The target is a DUF4375 domain-containing protein from Actinomycetes.

Target sequence: MSDAYSPVPELNLLREFDAGLDDYFSQGFELSEYGDSRGVDTWSDDPEFLGRFRVFANANGSGSLYAIWRVDDREDLADLPIVAFGDEGGVHLAARDLRALFQLLACDRYVYVFHEGLSLSDEERDRAKGRGSGEANRRYVTWLKQHFGLDPAEDPDDIVLAAEEEYAERFVAWMDRYVEDFAKDYEELTAP

Starting binder: SEVLERAREYLNAAYGLSDDEFEDLFLNMIGALPAAADDLESALAQLRGVVEWEQRRESRRGNR

All structures and outcomes here come from computation, and none was measured in an experiment.

## Step 1: N28E and W53I

With N28E and W53I, the binder is far less likely to bind, by the model. In the starting design, N28 on helix 2 hydrogen-bonds to the target's D126 and D122 backbone, while W53 on helix 4 lies against target Y24, Q27, G28 and Y110. Isoleucine probably cannot cover that broad surface, but the variant cannot be placed reliably and either replacement could be responsible. The start remains the running best.

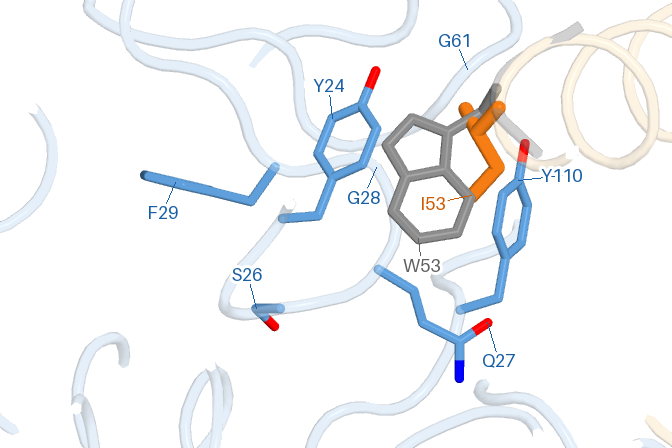
W53I beside target Y24, Q27, G28 and Y110, with the old side chain gray, the new one orange and target residues blue. Dashes in these pictures mark polar contacts in a single prediction; some don't hold up in repeat predictions, and the text doesn't count them.

## Step 2: M29V

M29V is predicted to stabilize the complex and becomes the running best. On helix 2, methionine touched target Y112 and F114 and made a backbone hydrogen bond to S119; valine keeps only Y112. Binder A32 takes over the S119 bond and also meets Y112, and P34 reaches F114, although N28 loses its hydrogen bonds. The smaller side chain may let this stretch settle closer to the target's strands.

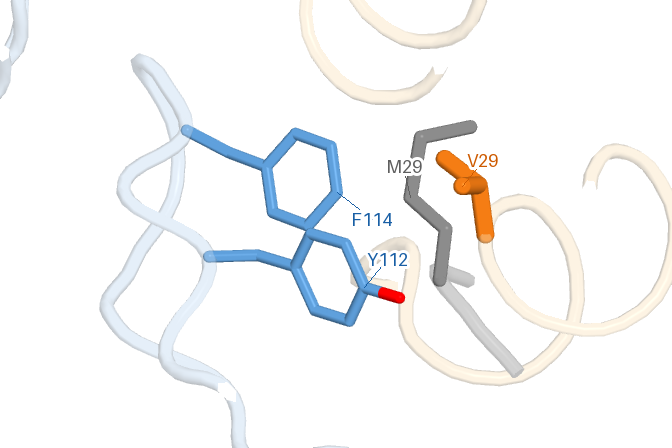
M29V with target Y112 and F114.

## Step 3: L27E

The modelled interface deteriorates with L27E, so it is dropped. Leucine on helix 2 only grazed target R125, and glutamate rests against it without forming a salt bridge. The contacts do not explain the loss.

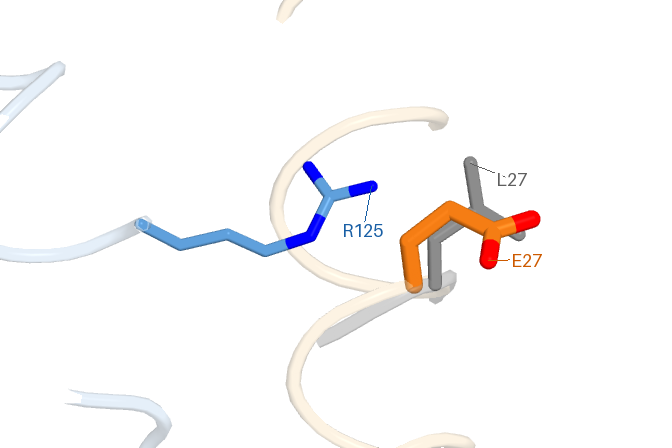
L27E with target R125.

## Step 4: L33F and A36R

L33F and A36R are predicted to be tolerated, leaving the running best unchanged. Phenylalanine in the binder's loop meets target F114 just as leucine did. On helix 3, A36 had no lasting contact and arginine merely brushes target E116, so the extra bulk seems to add little.

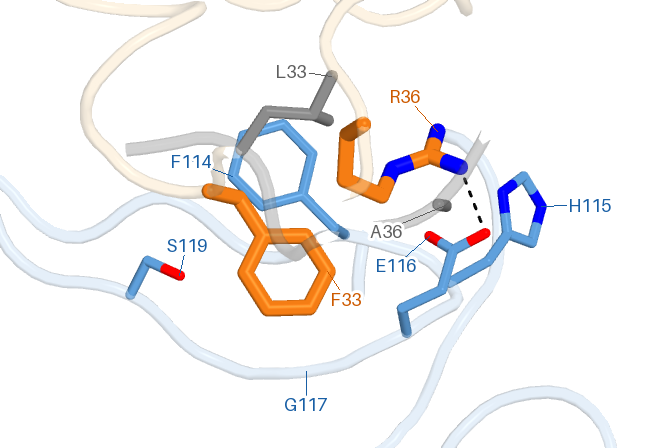
L33F and A36R near target F114 and E116.

## Step 5: P34T and R60T

P34T with R60T is predicted to be severely damaging and is discarded. P34 on helix 3 rested against target F114 and E116. R60 on helix 4 formed a salt bridge with target D18 and hydrogen bonds to the backbone of D18, L21 and D23. Threonine lacks the reach and charge for that network, a plausible cause, though no dependable structure emerges and P34T may contribute.

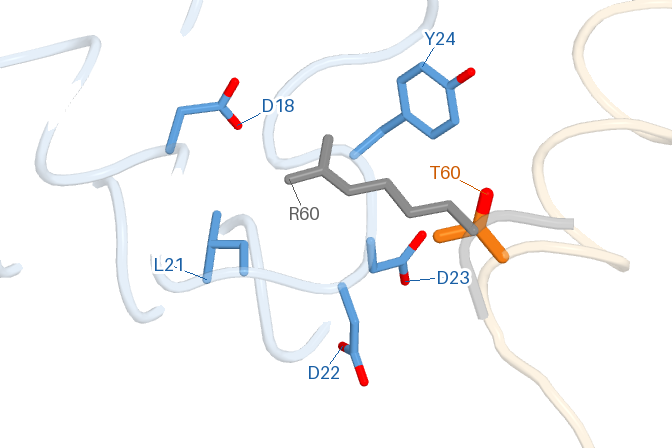
R60T with target D18, L21, D22, D23 and Y24.

## Step 6: D39W, R48K and V50T

Combining D39W, R48K and V50T makes the binder much less likely to bind, by the model, and none is kept. Loop residue D39 hardly reached target H115, and R48 on helix 4 had no persistent partner. Nearby V50 lay against target Y110 and Y112, where a polar threonine may fit less well. With no trustworthy placement of the variant, the cause stays uncertain.

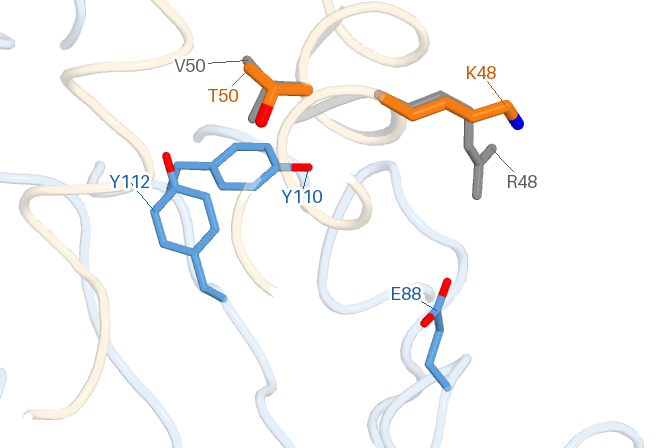
V50T and R48K with target E88, Y110 and Y112.

## Step 7: E41A

With E41A, the binder is predicted to bind more weakly, and glutamate stays. Neither side chain at this helix 4 position makes a sustained contact with the target, so the contacts offer no explanation.

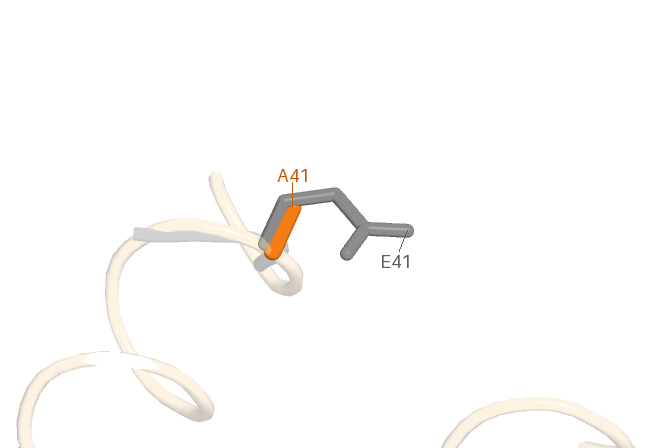
E41A, with no target residue close enough to draw.

## Step 8: A32N, P34F and G49H

A32N, P34F and G49H are predicted to destabilize the complex greatly and are set aside. Binder A32 sat against target Y112, P34 against F114 and E116, and G49 on helix 4 skimmed G61, S62 and Y110. All three grow larger, so crowding is a reasonable guess, but the model finds no convincing arrangement to confirm it.

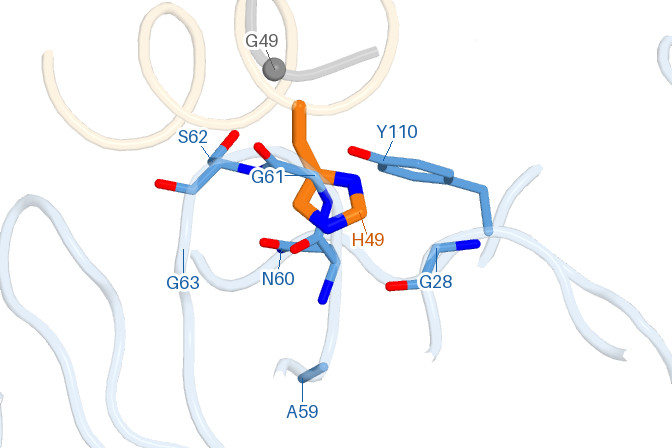
G49H laid onto the earlier design's pose, near target G61, S62 and Y110.

## Step 9: N28D and L33V

The modelled interface improves with N28D and L33V, and both enter the running best. Asparagine only leaned on target R125, whereas aspartate forms salt bridges with R125 and R131, a natural match for this basic patch. Valine keeps leucine's contact with target F114 and adds Y112. Either replacement, or both, could account for the gain.

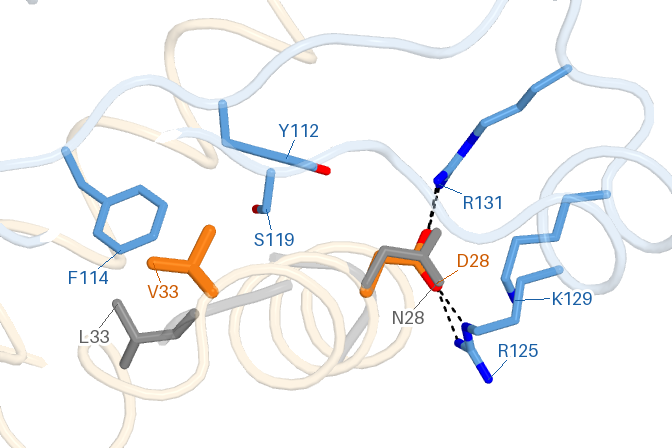
N28D and L33V with target Y112, F114, R125 and R131.

## Step 10: L27E, G31V and R61K

Together, L27E, G31V and R61K are predicted to be advantageous, and all are carried forward. G31 on helix 2 had no regular contact, but valine fits against target D122 and R125. E27 again rests on R125, while K61 on helix 4 touches target D23 without arginine's salt bridge. Since L27E was unfavorable alone and R61K loses an interaction, G31V looks the likeliest contributor.

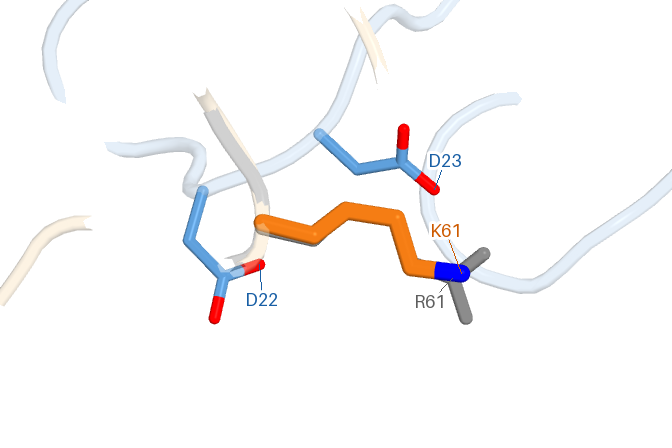
R61K with target D22 and D23.

## Step 11: V50F

V50F leaves the modelled interface about as good as before and is not adopted. Phenylalanine preserves the contact and backbone hydrogen bond with target Y110, trading Y112 for R131. Elsewhere, binder A32 and G49 lose backbone hydrogen bonds while A36 gains target F114, so gains and losses may cancel.

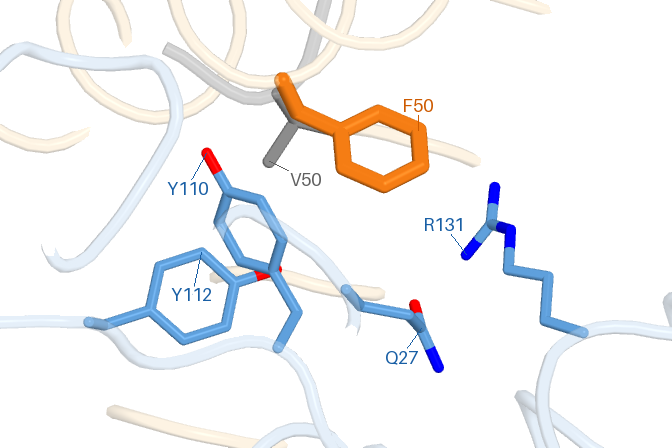
V50F with target Y110, Y112 and R131.

## Step 12: R57E

R57E is predicted to weaken binding, so arginine is retained. On helix 4, R57 formed a salt bridge with target D23; glutamate still touches Y24 but brings a negative charge close to D23. Binder G49 and V50 also lose their backbone bonds to target Y110. Repulsion probably outweighs the salt bridges gained by binder E54 and R64.

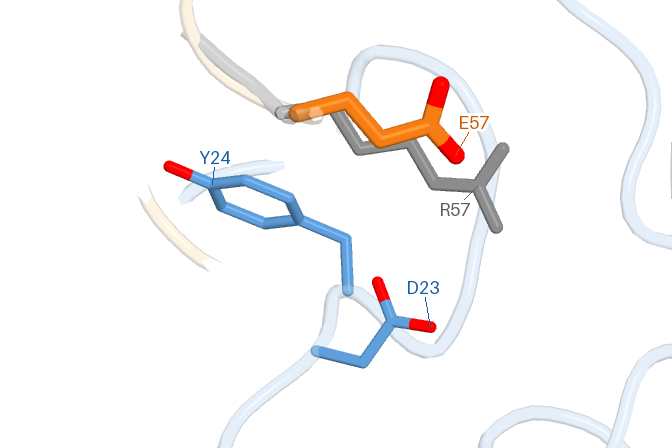
R57E with target D23 and Y24.

## Step 13: V33L, E41W and R57W

The modelled interface deteriorates sharply with V33L, E41W and R57W, leaving the running best in place. Leucine gives up target Y112, and W41 finds no steady partner. W57 hydrogen-bonds to target E30 but cannot make the D23 salt bridge. The backbone bonds to target Y110 disappear again, as does binder R60's hydrogen bond to the target's D18 backbone. The blame may be shared.

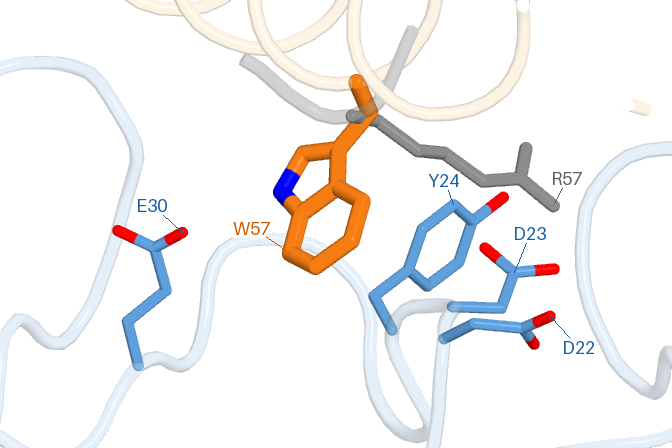
R57W with target D23, Y24 and E30.

## Step 14: E27L and K61R

E27L and K61R are predicted to make little difference, so the running best keeps E27 and K61. Leucine loosens the contact with target R125, and arginine restores the salt bridge to D23. This variant differs from the step 9 design only by G31V, which supports V31 as the source of the gain in step 10.

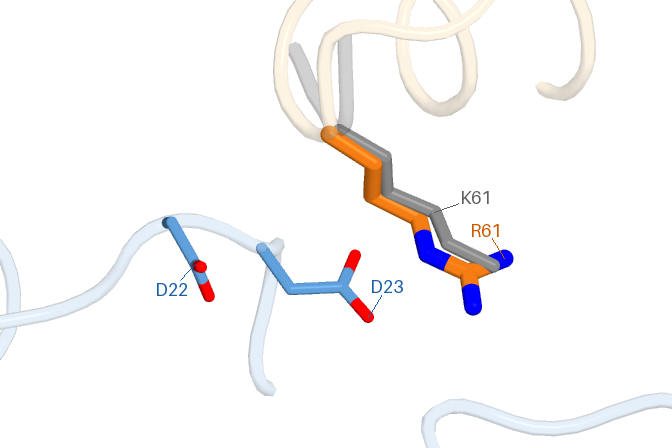
K61R with target D22 and D23.

## Step 15: D28E, G49S and R57K

With D28E, G49S and R57K, the binder is predicted to bind far more weakly, and none is retained. D28 bridged target R125, K129 and R131, but the longer glutamate holds only R131. K57 loses target D23. S49 adds a contact with target S62 and a hydrogen bond to Y110, while binder V50 loses its own bond to Y110. Every charge is conserved, suggesting that side-chain geometry matters too.

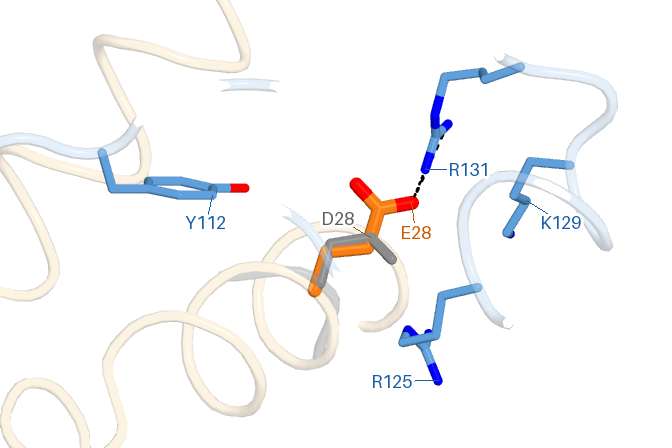
D28E with target R125, K129 and R131.

## Step 16: G49Y, W53S and R57W

G49Y, W53S and R57W are predicted to be highly damaging and are rejected. The binder sits differently: Y49 reaches target D87, E88 and F114, and S53 hydrogen-bonds to S62 and Y110. W57 leaves target D23 and covers Q27, G28 and Y110, formerly W53's partners. Moving so much bulk along helix 4 probably forces the shift.

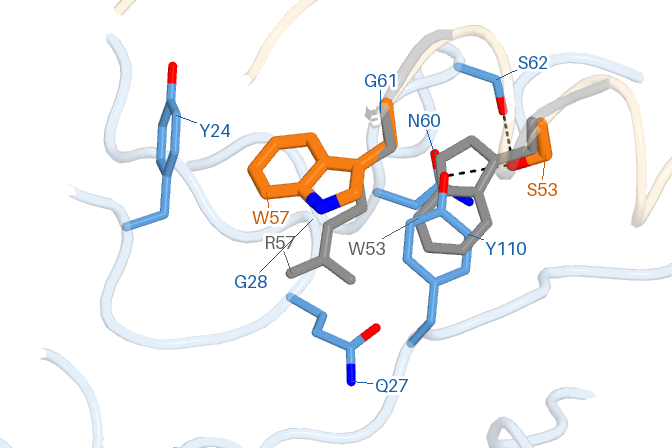
W53S and R57W with the old binder laid onto the new pose, near target Y24, Q27, G28 and Y110.

## The final design

The best design overall comes from step 10 and carries L27E, N28D, M29V, G31V, L33V and R61K. By the model, it is far more likely to bind than the start, and its interface is confidently predicted.

Final binder: SEVLERAREYLNAAYGLSDDEFEDLFEDVIVAVPAAADDLESALAQLRGVVEWEQRRESRKGNR

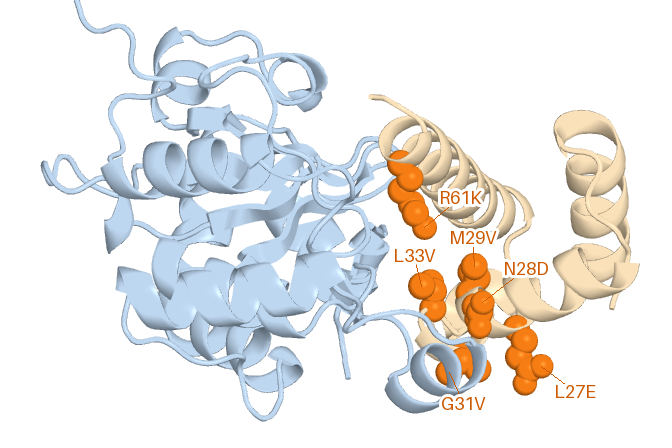
The whole final complex, with the target pale blue, the binder pale orange and side chains that differ from the start as orange spheres.

## What this target wants

Around helix 2, the predictions favor aspartate at binder position 28, facing target R125, K129 and R131, and valine at 31 against D122 and R125. They favor compact nonpolar residues at the target's Y112 and F114: V29, A32 and V33, though phenylalanine at 33 was tolerated before valine was introduced.

Along helix 4, the favored design keeps G49 and a hydrophobic residue at 50, both bonding through their backbones to target Y110, with W53 spread over Q27, G28 and Y110. Binder R56, R57 and R60 pair with target E30, D23 and D18 respectively.

The predictions argue against a negative charge at 57 and, for unclear reasons, alanine at 41. Enlarging G49, shrinking W53 or R60, and using glutamate at 28 also look risky, although each was tested only alongside other replacements.